An isoleucine on one helix of the target, an anti-sigma factor antagonist from Stappiaceae, was gripped from both its backbone and its side chain by the starting binder, a 119-residue nanobody. All structures and outcomes described here were computed, and none was measured.

Target sequence: MADAAHLTIDDETVDGIRIICPKGKLETLSAKDFEAHLKSAAQESDSSLLIDMSGVDYVTSFGLRSLLIITKQIAPAGRKLILFGVNPSVHEVLKISGFLKILSVVEGRDDALAEIRG

Starting nanobody: EVQLVESGGGLVQPGGSLTLSCAASGFTLSRYIVAWYRQAPGKKRELVAGIFFTDFDYYMDSVKGRFTISRDNAKNSVYLQMNSLRAEDTAVYYCAALDLTIPPILSYWGQGTLVTVSS

That isoleucine, I96, made a backbone hydrogen bond with the binder's framework residue Y37 and packed against L98 and I105 of CDR3. The binder's CDR2 lay along the target helix running from S61 to K72. Each step below made one swap in the binder, always starting from the best design so far.

## Step 1: F56→P

F56→P in CDR2 greatly reduced predicted binding, so the starting design stayed. The phenylalanine had rested on target L68, I69 and K72, whereas the variant could not be placed reliably on the target. Proline restricts the backbone and lacks an amide hydrogen, so it may have distorted the loop.

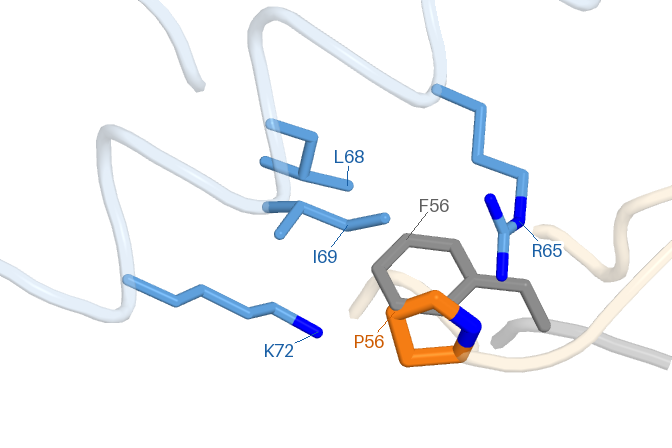
F56→P laid onto the earlier design's pose, with the old side chain gray, the new one orange and target R65, L68, I69 and K72 blue. Here and below, any dashes link polar atoms that lie close in one sampled model; the text goes by what most predictions agree on, which may be fewer bonds.

## Step 2: F53→E

With F53→E in CDR2, computed binding went up, and this became the best design so far. Packing against target S61 and F62 gave way to a hydrogen bond with S61. A polar partner probably suited that serine well enough to offset the loss of binder T54's hydrogen bond to target R65.

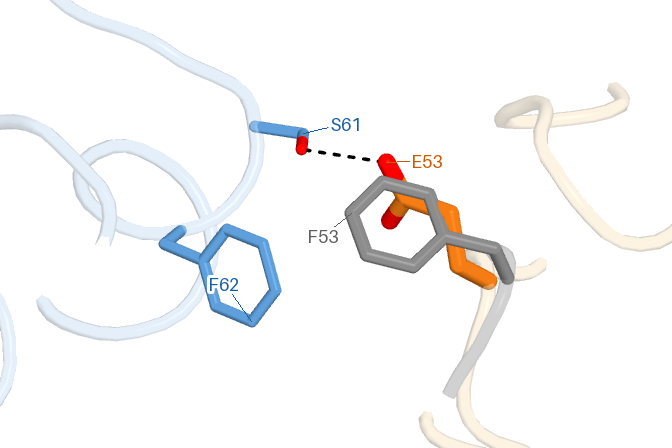
F53→E beside target S61 and F62.

## Step 3: P103→E

P103→E in CDR3 left predicted binding essentially unchanged and was not kept. Proline had grazed target S89, while glutamate leaned on target Y58, which also gained a hydrogen bond with the backbone of binder I102. The added contacts brought no clear benefit.

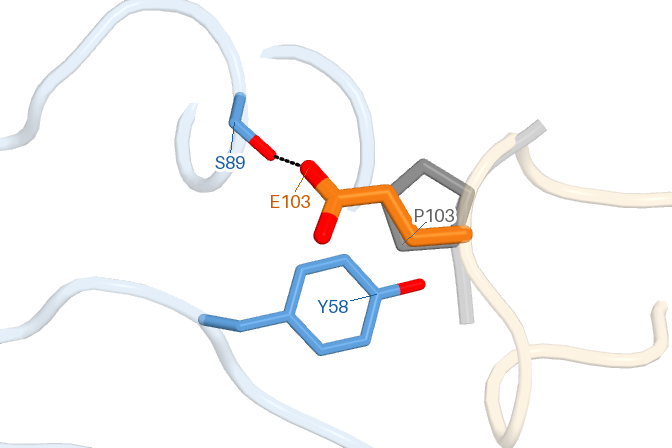
P103→E with target Y58 and S89.

## Step 4: L100→V

The CDR3 swap L100→V scored below the best design so far and was dropped. Leucine had lightly touched target V59, T60, S61, L64, V93, I96 and S97. Valine settled against T60, S61 and V93, and binder T54 regained its bond to target R65. The shorter side chain perhaps spanned this patch less well.

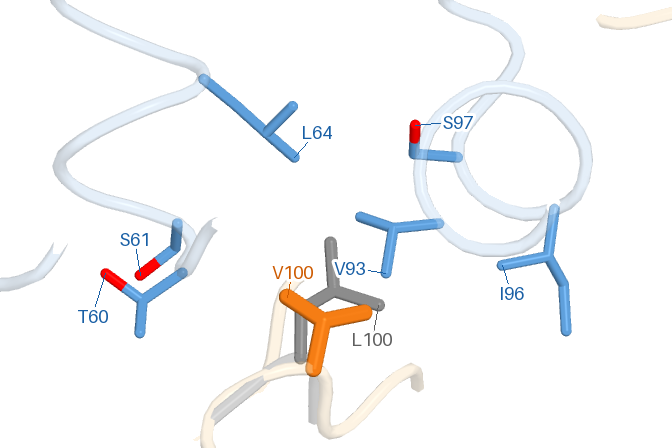
L100→V among target T60, S61, L64, V93, I96 and S97.

## Step 5: S107→T

Computed binding held steady with S107→T in CDR3, and serine stayed. Threonine's extra methyl group turned a glancing contact with target I96 into real packing, but apparently added too little to matter.

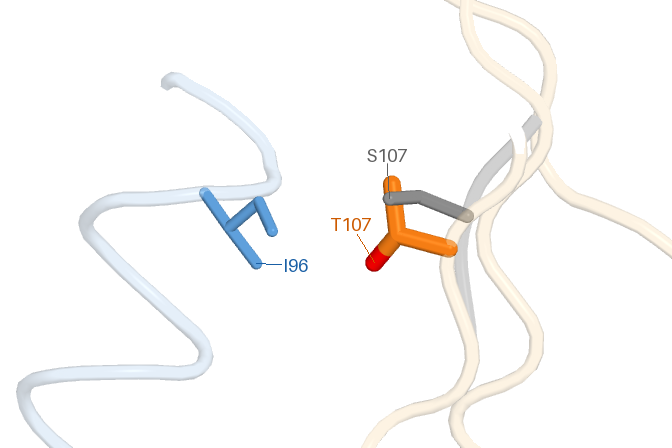
S107→T next to target I96.

## Step 6: L100→G

L100→G was expected to give a much weaker binder and was rejected. Glycine only brushed target V59, T60 and S61, losing leucine's reach to L64, V93, I96 and S97, and binder I105 came off target E92. Leucine's light contacts may have added up to substantial cover, and glycine may also have loosened the loop.

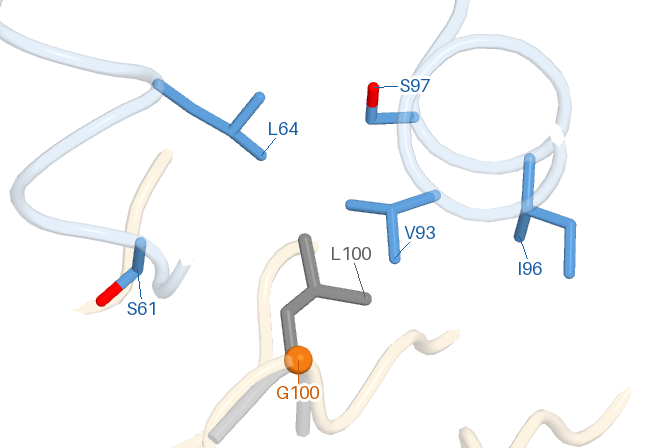
L100→G with target S61, L64, V93, I96 and S97.

## Step 7: D57→H

Predicted binding was reduced by D57→H in CDR2, so aspartate remained. Both residues hydrogen-bonded to target K72 through their backbone, so that contact did not explain the difference. Removing a negative charge near the lysine was a plausible cause.

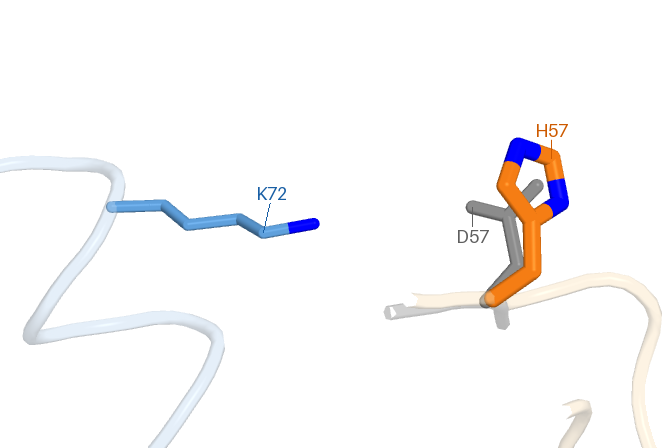
D57→H beside target K72.

## Step 8: E53→N

Computed binding went down with E53→N, and glutamate was retained. The hydrogen bond to target S61 disappeared, and asparagine found no lasting partner. Being shorter and neutral, it probably lacked the reach or the charge to hold the serine.

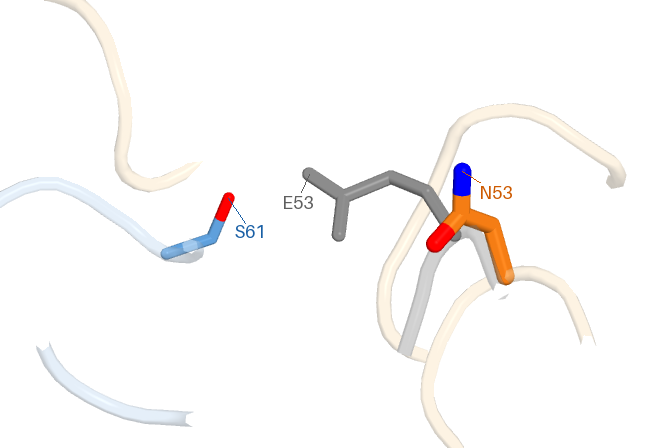
E53→N near target S61.

## Step 9: P103→F

P103→F scored below the best design so far and was set aside. Proline's faint contact with target S89 was lost, and the aromatic ring made no consistent contact. The swap may have given up proline's stiffness with nothing in return, whereas glutamate had at least engaged target Y58.

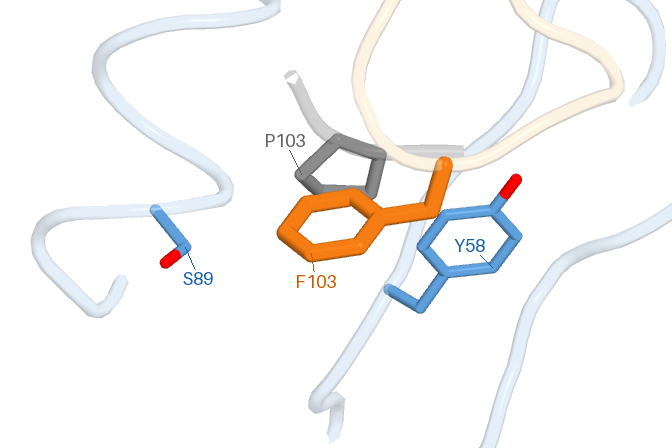
P103→F with target Y58 and S89.

## Step 10: R31→N

R31→N in CDR1 made no real difference to predicted binding and was not carried forward. Neither residue stayed in contact with the target. Elsewhere, binder L100 gained packing and a backbone-to-backbone hydrogen bond with target S61, without evident benefit.

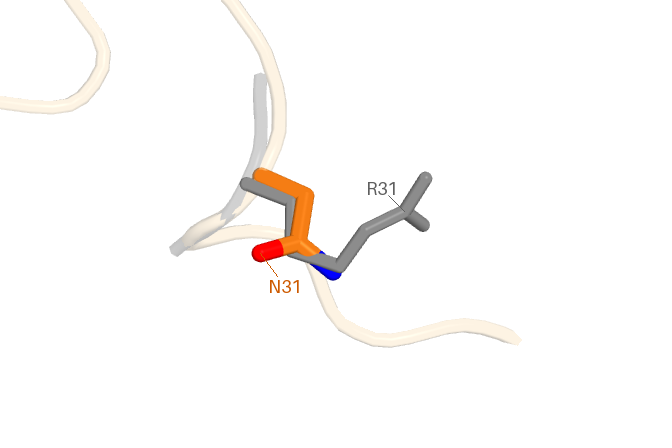
R31→N, with no target residue close enough to be drawn.

## Step 11: S107→N

The S107→N variant was expected to be a weaker binder, and serine again stayed. Asparagine lost the slight contact with target I96, and nearby binder I105 lost its packing on target E92, V93 and I96. The cost probably came from disturbing that neighbor, which threonine had left in place.

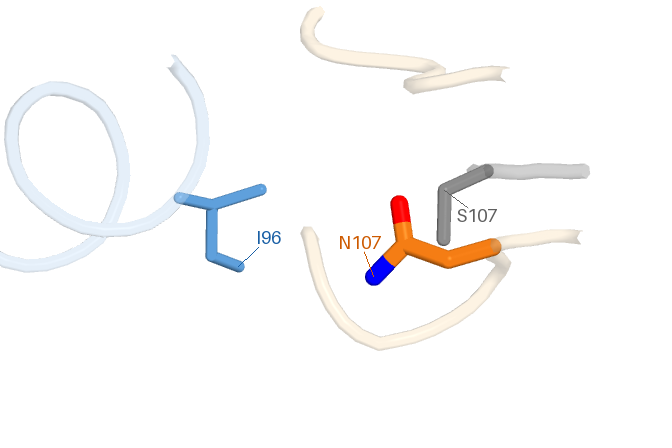
S107→N near target I96.

## Step 12: F56→W

Predicted binding was about the same after F56→W, which was not adopted. In the best design so far, phenylalanine lay against target R65, L68 and I69, while tryptophan covered R65, I69 and K72. Binder D57 gained a salt bridge to target K72, and binder L100 a backbone hydrogen bond to target S61. Even so, the larger ring seemed to offer no advantage.

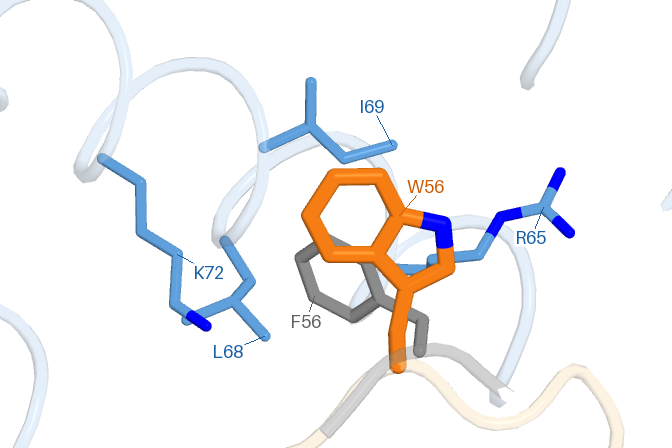
F56→W against target R65, L68, I69 and K72.

## Step 13: T101→S

T101→S in CDR3 scored level with the best design so far, so threonine remained. It had skimmed target Y58 and T60, and serine skimmed only T60. The methyl group appeared to contribute little in this setting.

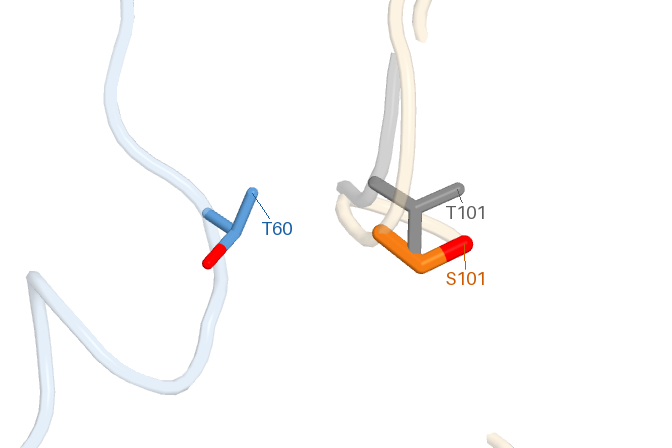
T101→S beside target T60.

## Step 14: E53→Y

E53→Y reduced predicted binding and was discarded. Tyrosine replaced the hydrogen bond to target S61 with marginal contacts to S61 and F62, although binder L100 gained a backbone bond to S61. Together with phenylalanine and asparagine, this suggested that neither a ring nor polarity alone could stand in for glutamate.

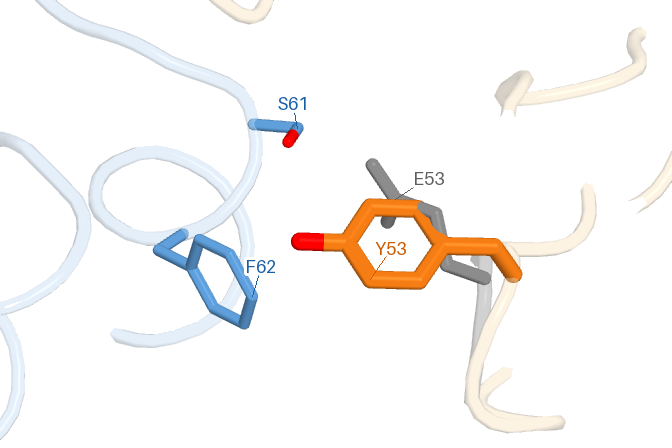
E53→Y with target S61 and F62.

## Step 15: I105→V

Computed binding went down after I105→V in CDR3, and isoleucine was kept. Valine still packed against target V93 and I96 but no longer reached E92, and binder Y58 lost its hydrogen bond to the backbone of target S97. Isoleucine's extra carbon probably helped seat the loop on this helix.

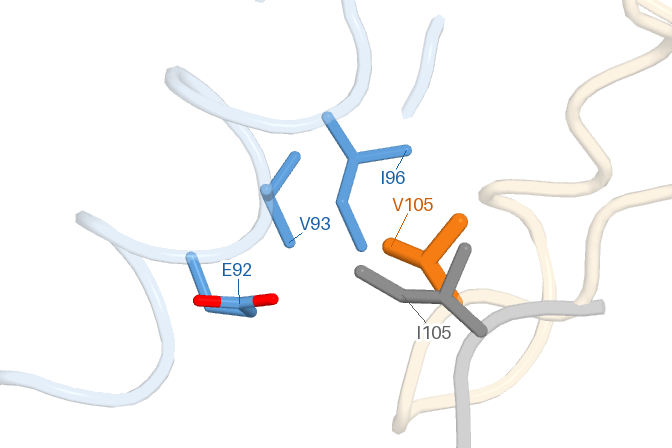
I105→V against target E92, V93 and I96.

## Step 16: I102→G

I102→G in the binder's CDR3 improved predicted binding and was carried forward. Isoleucine had made no stable target contact, whereas glycine lightly met target Y58 and T60. Binder Y37 gained a hydrogen bond to the backbone of target G98, binder D57 a salt bridge to target K72, and binder L100 a backbone bond to target S61, while binder L98 came off target S97. Removing an idle side chain may have let the loop settle more comfortably.

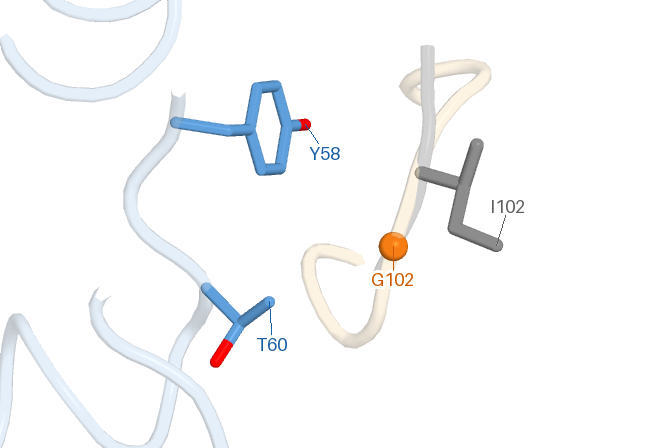
I102→G near target Y58 and T60.

## Step 17: F56→D

F56→D was expected to give a stronger binder and was kept. Aspartate traded packing on target L68, I69 and K72 for a salt bridge with R65. Binder T54 bonded to that arginine again, binder F52 reached target L68 and binder L47 reached target K101, while binder I33 left target S61. Charge pairing seemed to serve this position better than either ring, which suggested that proline's problem had lain in the backbone.

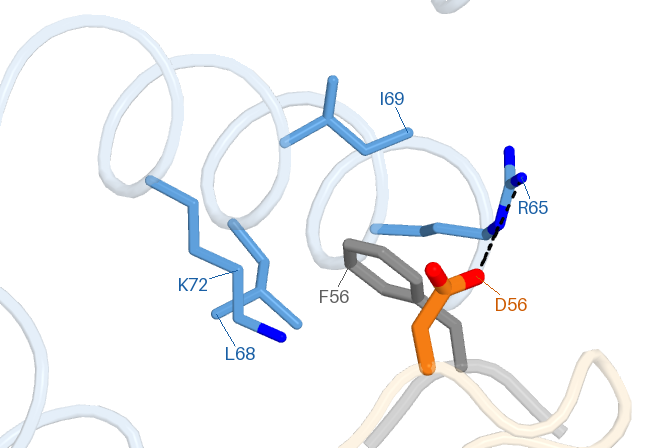
F56→D with target R65, L68, I69 and K72.

## The resulting design

The best design overall carried F53→E + F56→D + I102→G. It scored far above the start in predicted binding, and its interface was modelled with confidence.

Final nanobody: EVQLVESGGGLVQPGGSLTLSCAASGFTLSRYIVAWYRQAPGKKRELVAGIFETDDDYYMDSVKGRFTISRDNAKNSVYLQMNSLRAEDTAVYYCAALDLTGPPILSYWGQGTLVTVSS

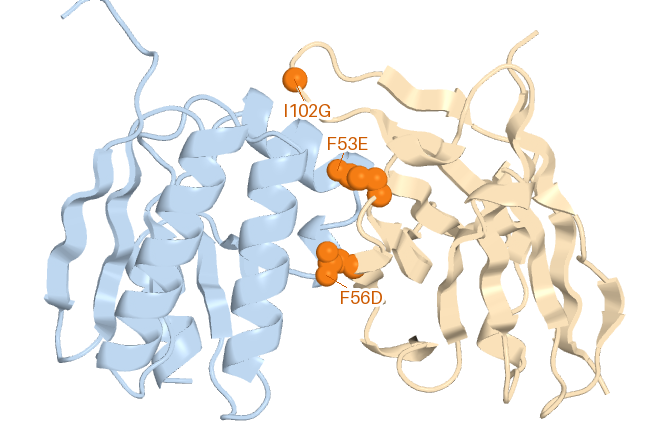
The whole final complex, with the target pale blue, the binder pale orange and the side chains that differ from the start as orange spheres.

## What the target wanted

The predictions favored a hydrophobic core with well-placed acidic residues beside it. Binder F52 and Y58 covered target L68 and F99, while binder L98, L100 and I105 surrounded target I96. The framework took part too, with Y37 bonding to the target backbone at K95, I96 and G98, and E46 and L47 engaging target K101. Of these binder positions, only 100 and 105 were varied, and both preferred their longer aliphatic side chains to valine.

In CDR2, the predictions favored aspartate at 56 facing target R65, aspartate at 57 facing target K72, and glutamate at 53, although its bond to target S61 was not among the final model's main contacts. In CDR3, glycine did better than isoleucine at 102.

The swaps to avoid were above all proline at binder position 56 and glycine at 100, followed by histidine at 57, aromatics or asparagine at 53, phenylalanine at 103 and asparagine at 107. Extra contacts alone often left predicted binding unchanged, and the target appeared to favor matched charges and side chains long enough to cover its hydrophobic patch.